# Designing a minibinder against Pseudomonas FliJ

The target was the flagellar export protein FliJ from Pseudomonas.

Target sequence: MSATKALDLLVEQTKEVLEKAAIVLANSRKNEQQAREHLKLLESYRADYAKERQRLMRIGMSPMTFNHYRGFLDMLDAGIFQATQTLKQQVETVDKNQTNWRDQHVKLNSFETLIERRARSAQVIANRVEQRQSDEMSAQMRLRQGSRNDSFTPGF

Starting binder sequence: SVFDQAREVIRQGREIIRNAKSSEEALVEIFKLMGKNLGASSPVTMIPIRALWRVIKKLRELGPGMSDEDRQDLLDLLDEAEEEVDEAEEAAQ

This is the structural model for those sequences.
Amino acid sequence: MSATKALDLLVEQTKEVLEKAAIVLANSRKNEQQAREHLKLLESYRADYAKERQRLMRIGMSPMTFNHYRGFLDMLDAGIFQATQTLKQQVETVDKNQTNWRDQHVKLNSFETLIERRARSAQVIANRVEQRQSDEMSAQMRLRQGSRNDSFTPGF
Amino acid sequence: SVFDQAREVIRQGREIIRNAKSSEEALVEIFKLMGKNLGASSPVTMIPIRALWRVIKKLRELGPGMSDEDRQDLLDLLDEAEEEVDEAEEAAQ
């Protein structure tokens, strides 16, 4: 397999990996946003709960209601802690996926630069070969014209 | 499925609203149901959580009694949530 064909295969492979990395990154950003919205919602419930508890303490609360309000606060705080940990994990996942996507993009650019450089070098070589052939053909035609045209050759 | 899980929470919410003798009893039972389901982090499983919170807020506004009209208003909130789950399922299919 020629070096040019090998680079073309590497470019196509890297494009496929880059496309998949972009999808993975997009999905991880969606998951992060969902985790952020979930946490924000639970925090809003906790703020509302704090206000309602102050109101109920002033009015008086039945033992049954008090026990379930306390139990709910414990569950809510546990939920907020879990949602916070989940969000942290999603942020780390997005950062990892962003870095992977960036690395593949840099890799693709490097392969494409190499292909461009090789194509330019090949064109320079082709131009030199064509110029040399053109120069040889012109010199050959002059020698033939000189042989046929003896009045052009004083010497001799 | 996550859609069936969401529907089951809504069904349990309806059962609580239908059987409660007072707004206080309903409020206690809705808090318990919501607390059991706070671990759900899917957009679909959050639909019933938001609906239960709306039910809680409405129950807070009611006096000690819960009229048949109040009960129907609360059930309507849960019906809206089930429609939202149905719409999410259709969009995913």

All structures and binding effects described here were computed rather than measured, and they could be mistaken.

## Round 1: Phe31Met

Phe31, in the binder's second helix, lay against the target's Tyr69 and Phe72. One would expect the Phe31Met variant to bind the target more tightly than the starting design, and it became the parent sequence.

Met31 kept the contact with Phe72 but not with Tyr69, and the binder's Glu24 lost a hydrogen bond to the target's Ser62. These losses did not explain the gain, although a flexible, nonpolar methionine may have fitted beside the target's aromatic rings more easily than a rigid phenylalanine.

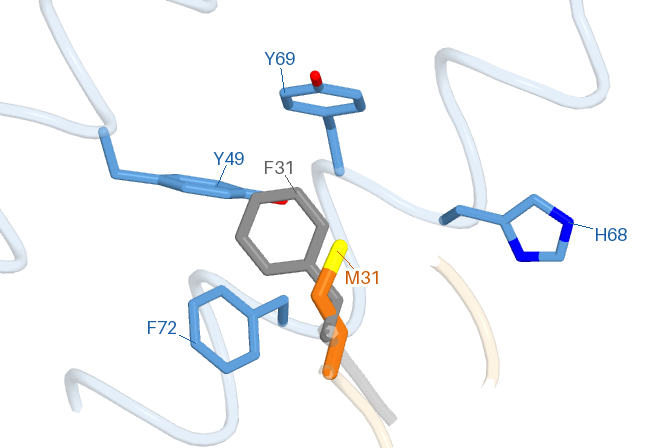
Phe31Met is shown with the old side chain in gray, the new one in orange, and the target's Tyr49, His68, Tyr69 and Phe72 in blue. Only one of the repeated predictions is pictured each time, with dashes for its possible hydrogen bonds; the text goes by what most predictions agree on, which may be fewer bonds.

## Round 2: Trp53Lys

Trp53, in the binder's third helix, rested on the target's Tyr45, Asp48 and Phe72. Once Trp53Lys was made, the predicted interaction was severely undermined, and the parent sequence stayed.

Lys53 still met Tyr45 and formed a salt bridge with Asp48, but it did not reach Phe72, and the binder's Arg50 lost the target's Leu41. In this setting, a charge pair apparently could not make up for the broad surface of the indole ring.

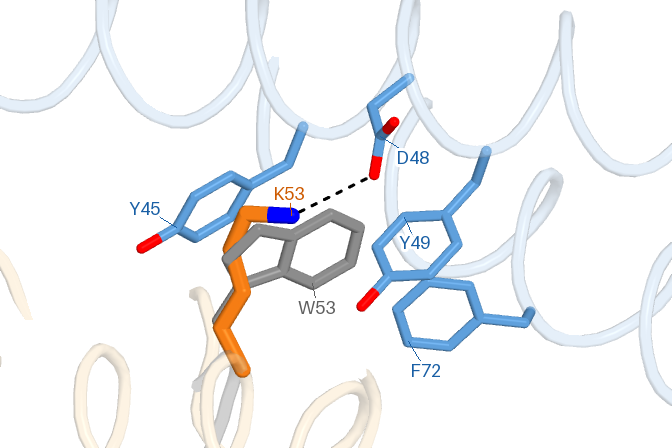
Trp53Lys is shown near the target's Tyr45, Asp48, Tyr49 and Phe72.

## Round 3: Ile56His

Ile56, a turn further along the binder's third helix, only grazed the target's Phe72. The Ile56His variant's engagement with the target likely faded, so it was set aside.

His56 lay against the target's Tyr49. In the binder's loop, the backbones of Leu38 and Ala40 gained hydrogen bonds to the target's His38, which Ser41 also contacted. The contacts did not account for the decline, a reminder that a busier interface need not be a better one.

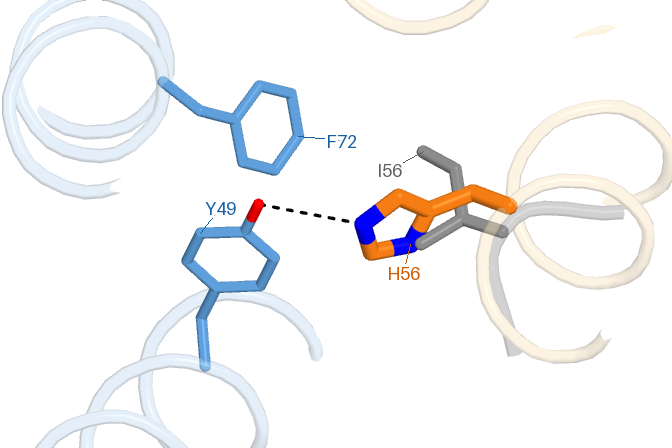
Ile56His is shown with the target's Tyr49 and Phe72.

## Round 4: Ile56His and Arg60Met

This round paired Ile56His, at the position skimming the target's Phe72, with a mutation of the binder's Arg60, which formed salt bridges with the target's Asp48 and Glu52. One would expect this variant to bind far more weakly than the parent sequence, and it was dropped.

His56 again met Tyr49, while Met60 touched the target's Glu52, Leu56 and Tyr69 but could form no salt bridges. The binder's Met31 gained the target's His68, and Met34 lost Tyr45. Since the decline exceeded that of Ile56His alone, removing the positive charge beside the acidic residues probably added to the cost.

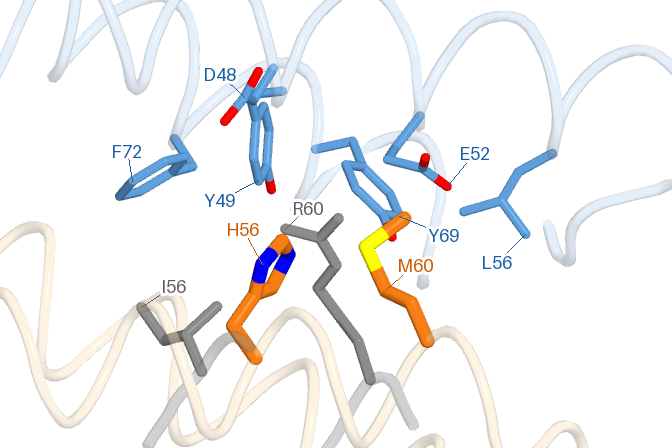
Ile56His and Arg60Met are shown among the target's Asp48, Tyr49, Glu52, Leu56, Tyr69 and Phe72.

## Round 5: Trp53Lys and Lys57Arg

In the binder's third helix, Trp53 covered the target's Tyr45, Asp48 and Phe72, while Lys57 just brushed Asp48. With Trp53Lys and Lys57Arg in place, the modelled interaction was greatly weakened, and neither was kept.

Lys53 behaved as in round 2, and Arg57 found no lasting partner. New contacts from the binder's Ser41 to the target's His38, and from Ile56 to Tyr49, brought no rescue. Trp53Lys alone had fared similarly, so the arginine's own effect remained unclear.

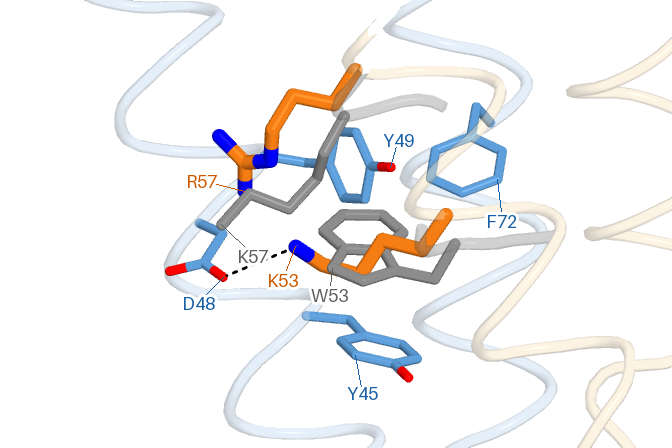
Trp53Lys and Lys57Arg are shown with the target's Tyr45, Asp48, Tyr49 and Phe72.

## Round 6: Gly35Tyr and Leu38His

Gly35, in the binder's second helix, lightly touched the target's Phe72 and Met75, and Leu38, in the following loop, nestled against Met75 and Leu76. Under Gly35Tyr and Leu38His, engagement with the target likely fell sharply, and the parent sequence stood.

The binder could not be placed reliably on the target, so no new contacts could be read. Tyrosine may have crowded a tight space, or histidine may have been too polar for a hydrophobic patch, but this pair could not separate those explanations.

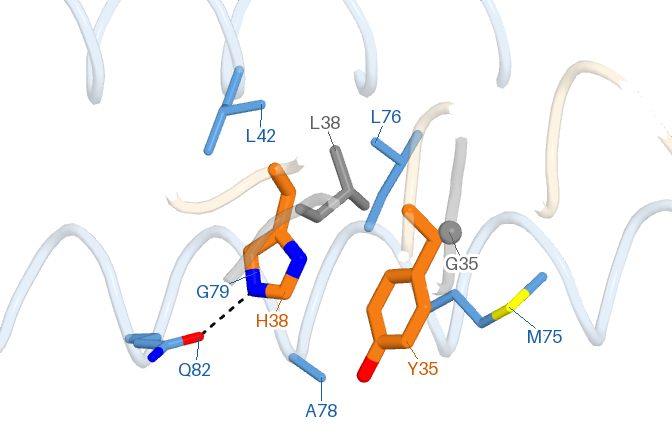
Gly35Tyr and Leu38His are shown near the target's Leu42, Met75, Leu76, Ala78, Gly79 and Gln82.

## Round 7: Glu24Ser and Arg50Phe

Glu24, in the binder's second helix, made only glancing contact with the target's Thr65, and Arg50, in the third, leaned on Leu41. One would expect the variant carrying Glu24Ser and Arg50Phe to bind much more weakly than the parent sequence, and it was discarded.

Again the prediction gave no trustworthy arrangement of the complex. Both mutations removed a charged side chain, but neither could be singled out as the cause.

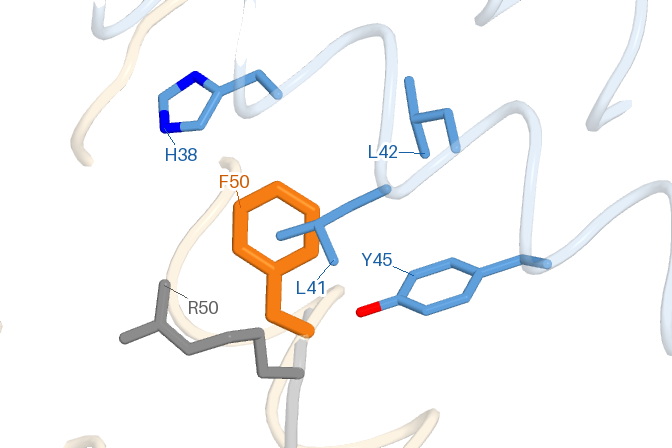
Arg50Phe is shown with the target's His38, Leu41, Leu42 and Tyr45.

## Round 8: Ser41Tyr

Ser41, in the binder's loop, sat at the fringe of the target's His38 and Thr86. Once Ser41Tyr was made, the predicted interaction was preserved at about its previous strength, and the parent sequence was retained.

Tyr41 spread across the target's His38, Gln82, Ala83 and Thr86 and hydrogen-bonded to the backbone of Gly79 and Ala83. There was evidently room for a ring. Why it brought no gain was unclear, though hydrogen bonds at an exposed edge often merely replace those made with water.

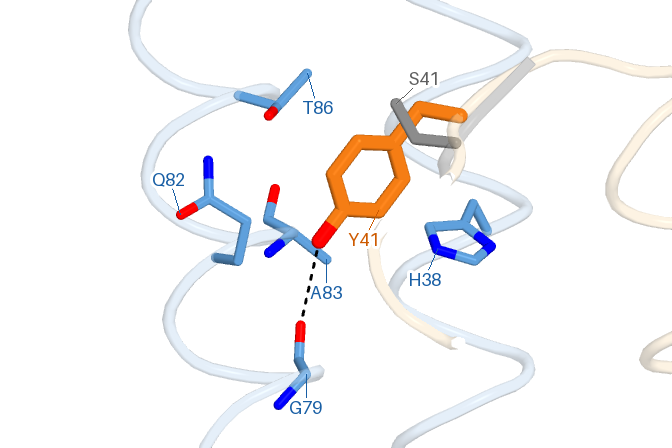
Ser41Tyr is shown with the target's His38, Gly79, Gln82, Ala83 and Thr86.

## Round 9: Met31Phe and Trp53Tyr

The binder's Met31 touched the target's Phe72, as did Trp53, which also met Tyr45 and Asp48. With Met31Phe and Trp53Tyr together, engagement with the target likely faded a great deal, and the pair was not adopted.

Phe31 contacted the target's Tyr49 and Phe72, Tyr53 kept Tyr45 and Phe72 while hydrogen-bonding to Asp48, and the binder's Ser41 gained His38. These contacts offered no obvious explanation. Undoing round 1 probably contributed, but Trp53Tyr was never tested alone.

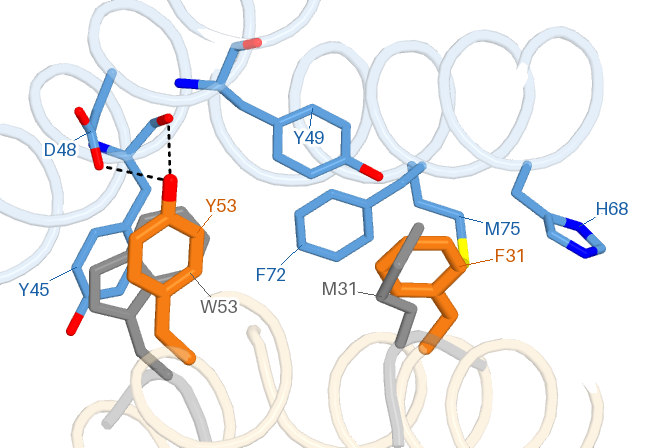
Met31Phe and Trp53Tyr are shown among the target's Tyr45, Asp48, Tyr49, His68, Phe72 and Met75.

## Round 10: Gly35Trp

The binder's Gly35, having no side chain, made only faint contact with the target's Phe72 and Met75. One would expect the Gly35Trp variant to bind far less tightly than the parent sequence, so glycine stayed.

Trp35 pressed against Met75, and the binder's Ser41 and Trp53 gained the target's His38 and Tyr49, respectively. However, the binder's Leu38 lost Leu76. The bulky ring may have pushed the loop off its hydrophobic seat, which would also fit the result with tyrosine in round 6.

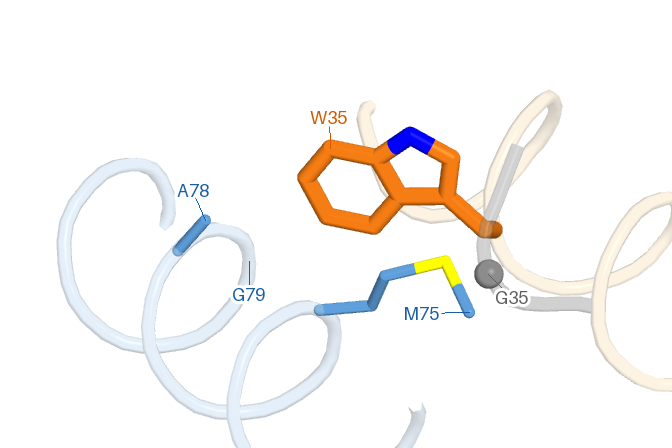
Gly35Trp is shown beside the target's Met75, Ala78 and Gly79.

## Round 11: Trp53Lys and Ile56His

This round combined the mutations of rounds 2 and 3, replacing the binder's Trp53, which lay on the target's Tyr45, Asp48 and Phe72, and Ile56, which skimmed Phe72. Once both were made, the predicted interaction was strengthened. The variant, still carrying Met31, became the parent sequence.

Lys53 formed its salt bridge with Asp48 and now lay along both Tyr45 and Tyr49, while His56 touched Tyr49 and hydrogen-bonded to it. In the binder's loop, Leu38 gained the target's Leu42 and a backbone hydrogen bond to His38, which Ser41 also met.

Each mutation alone had lowered predicted binding, so the gain belonged to the pair. Perhaps removing the large tryptophan let lysine and histidine settle around Tyr49 together.

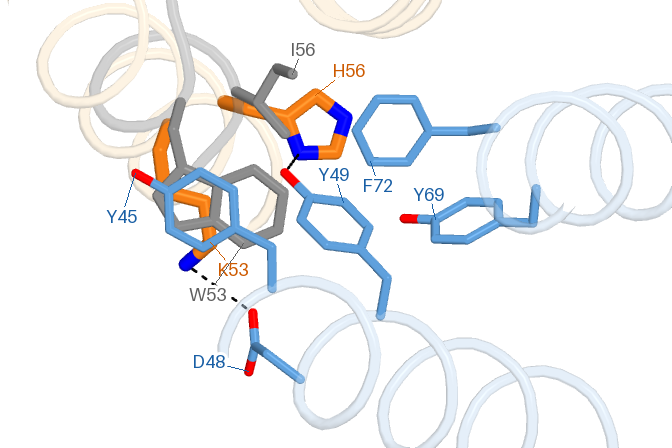
Trp53Lys and Ile56His are shown with the target's Tyr45, Asp48, Tyr49, Tyr69 and Phe72.

## Round 12: Met31Glu

In the new parent sequence, the binder's Met31 sat among the target's His68, Tyr69 and Phe72. The Met31Glu variant's engagement with the target likely dropped steeply, and methionine was kept.

Glu31 touched His68 and Phe72 and hydrogen-bonded to His68 and Tyr49. Meanwhile, the binder's His56 lost its own hydrogen bond to Tyr49, Lys53 lost contact with that ring, and Leu38 lost Met75. The carboxylate was probably costly to bury among aromatic residues, and it may have competed for Tyr49.

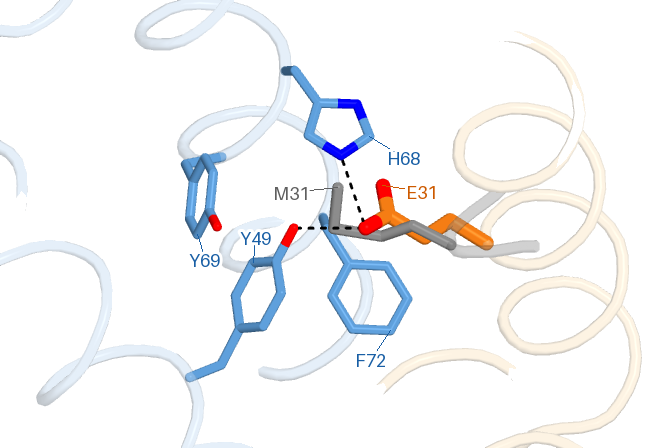
Met31Glu is shown with the target's Tyr49, His68, Tyr69 and Phe72.

## Round 13: Lys53Arg

The binder's Lys53 ran along the target's Tyr45 and Tyr49 and paired with Asp48. One would expect the Lys53Arg variant to bind more weakly than the parent sequence, and it was not carried forward.

Arg53 preserved the salt bridge and the Tyr45 contact but lost Tyr49. Charge alone therefore seemed insufficient, and the slimmer lysine may have fitted better next to the binder's His56.

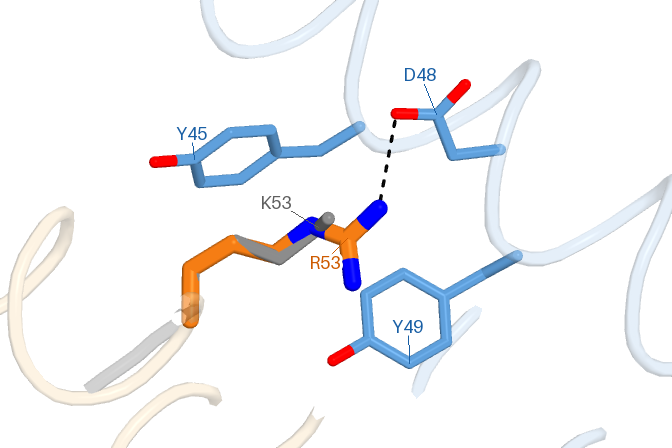
Lys53Arg is shown with the target's Tyr45, Asp48 and Tyr49.

## Round 14: Leu38Val

Leu38, in the binder's loop, contacted the target's Leu42, Phe72, Met75 and Leu76, and its backbone hydrogen-bonded to the target's His38. After Leu38Val, the computed interaction was weakened, so leucine remained.

Val38 held only Leu42 and Leu76, and the hydrogen bond disappeared. Valine is also hydrophobic, but it was probably too short to span the patch.

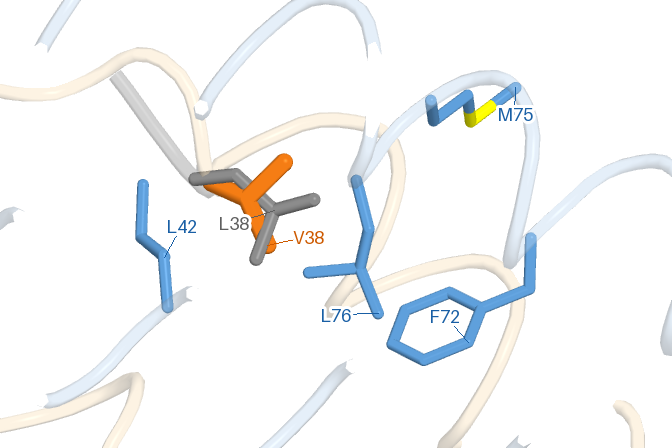
Leu38Val is shown with the target's Leu42, Phe72, Met75 and Leu76.

## Round 15: Arg50Tyr

Arg50, in the binder's third helix, rested against the target's Leu41. The Arg50Tyr variant's engagement with the target likely diminished, and the parent sequence was unchanged.

Tyr50 touched the same leucine, so the contacts left the decline unexplained. Arginine's charge or flexibility may have mattered, an idea compatible with the phenylalanine variant of round 7.

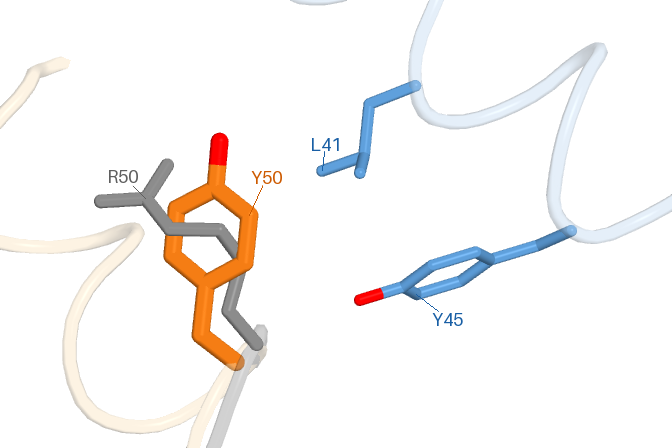
Arg50Tyr is shown near the target's Leu41 and Tyr45.

## Round 16: Ser41Pro

Ser41, in the binder's loop, now lay against the target's His38. One would expect the Ser41Pro variant to hold the target less tightly than the parent sequence, and it was passed over.

Pro41 scarcely reached His38. Since the much larger tyrosine had been tolerated in an earlier parent sequence, the likelier difficulty was proline's constrained backbone, which may have distorted the loop.

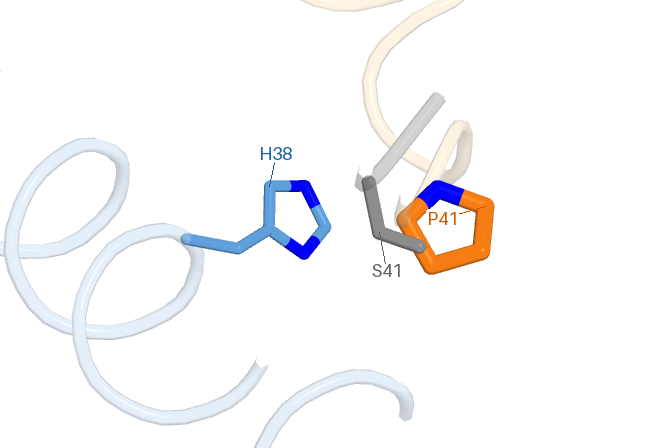
Ser41Pro is shown beside the target's His38.

## The final design

The best design came from round 11 and carried Phe31Met, Trp53Lys and Ile56His. It was predicted to bind far better than the starting design, with a confidently modelled interface.

Final binder sequence: SVFDQAREVIRQGREIIRNAKSSEEALVEIMKLMGKNLGASSPVTMIPIRALKRVHKKLRELGPGMSDEDRQDLLDLLDEAEEEVDEAEEAAQ

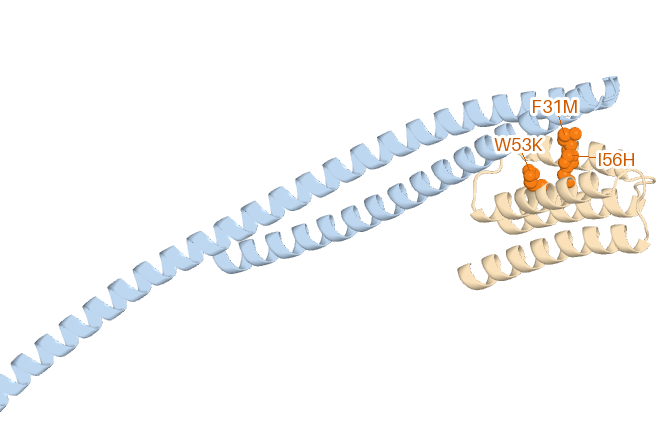
The whole final complex is shown with the target in pale blue, the binder in pale orange, and the side chains that differ from the start as orange spheres.

## What FliJ wants from a binder

The predictions favored nonpolar side chains around the target's Phe72. At binder position 31, flexible methionine did better than phenylalanine or glutamate, and at 38, leucine reached across the target's Leu42, Phe72, Met75 and Leu76 where valine fell short. The binder's Val28, Met34, Pro43 and Met46 also contacted the target, but were never varied.

Along the binder's third helix, the predictions favored Lys53 and His56 together around the target's Tyr49, with positive charges from Lys53 and Arg60 facing the target's Asp48 and, for Arg60, Glu52. Arginine was preferred to tyrosine at binder position 50, while position 41 accepted serine or tyrosine.

The computed results argued against bulky rings in place of the binder's Gly35, a carboxylate at 31, proline at 41, arginine at 53, and loss of the charge at 60. They also argued against introducing either Lys53 or His56 without the other.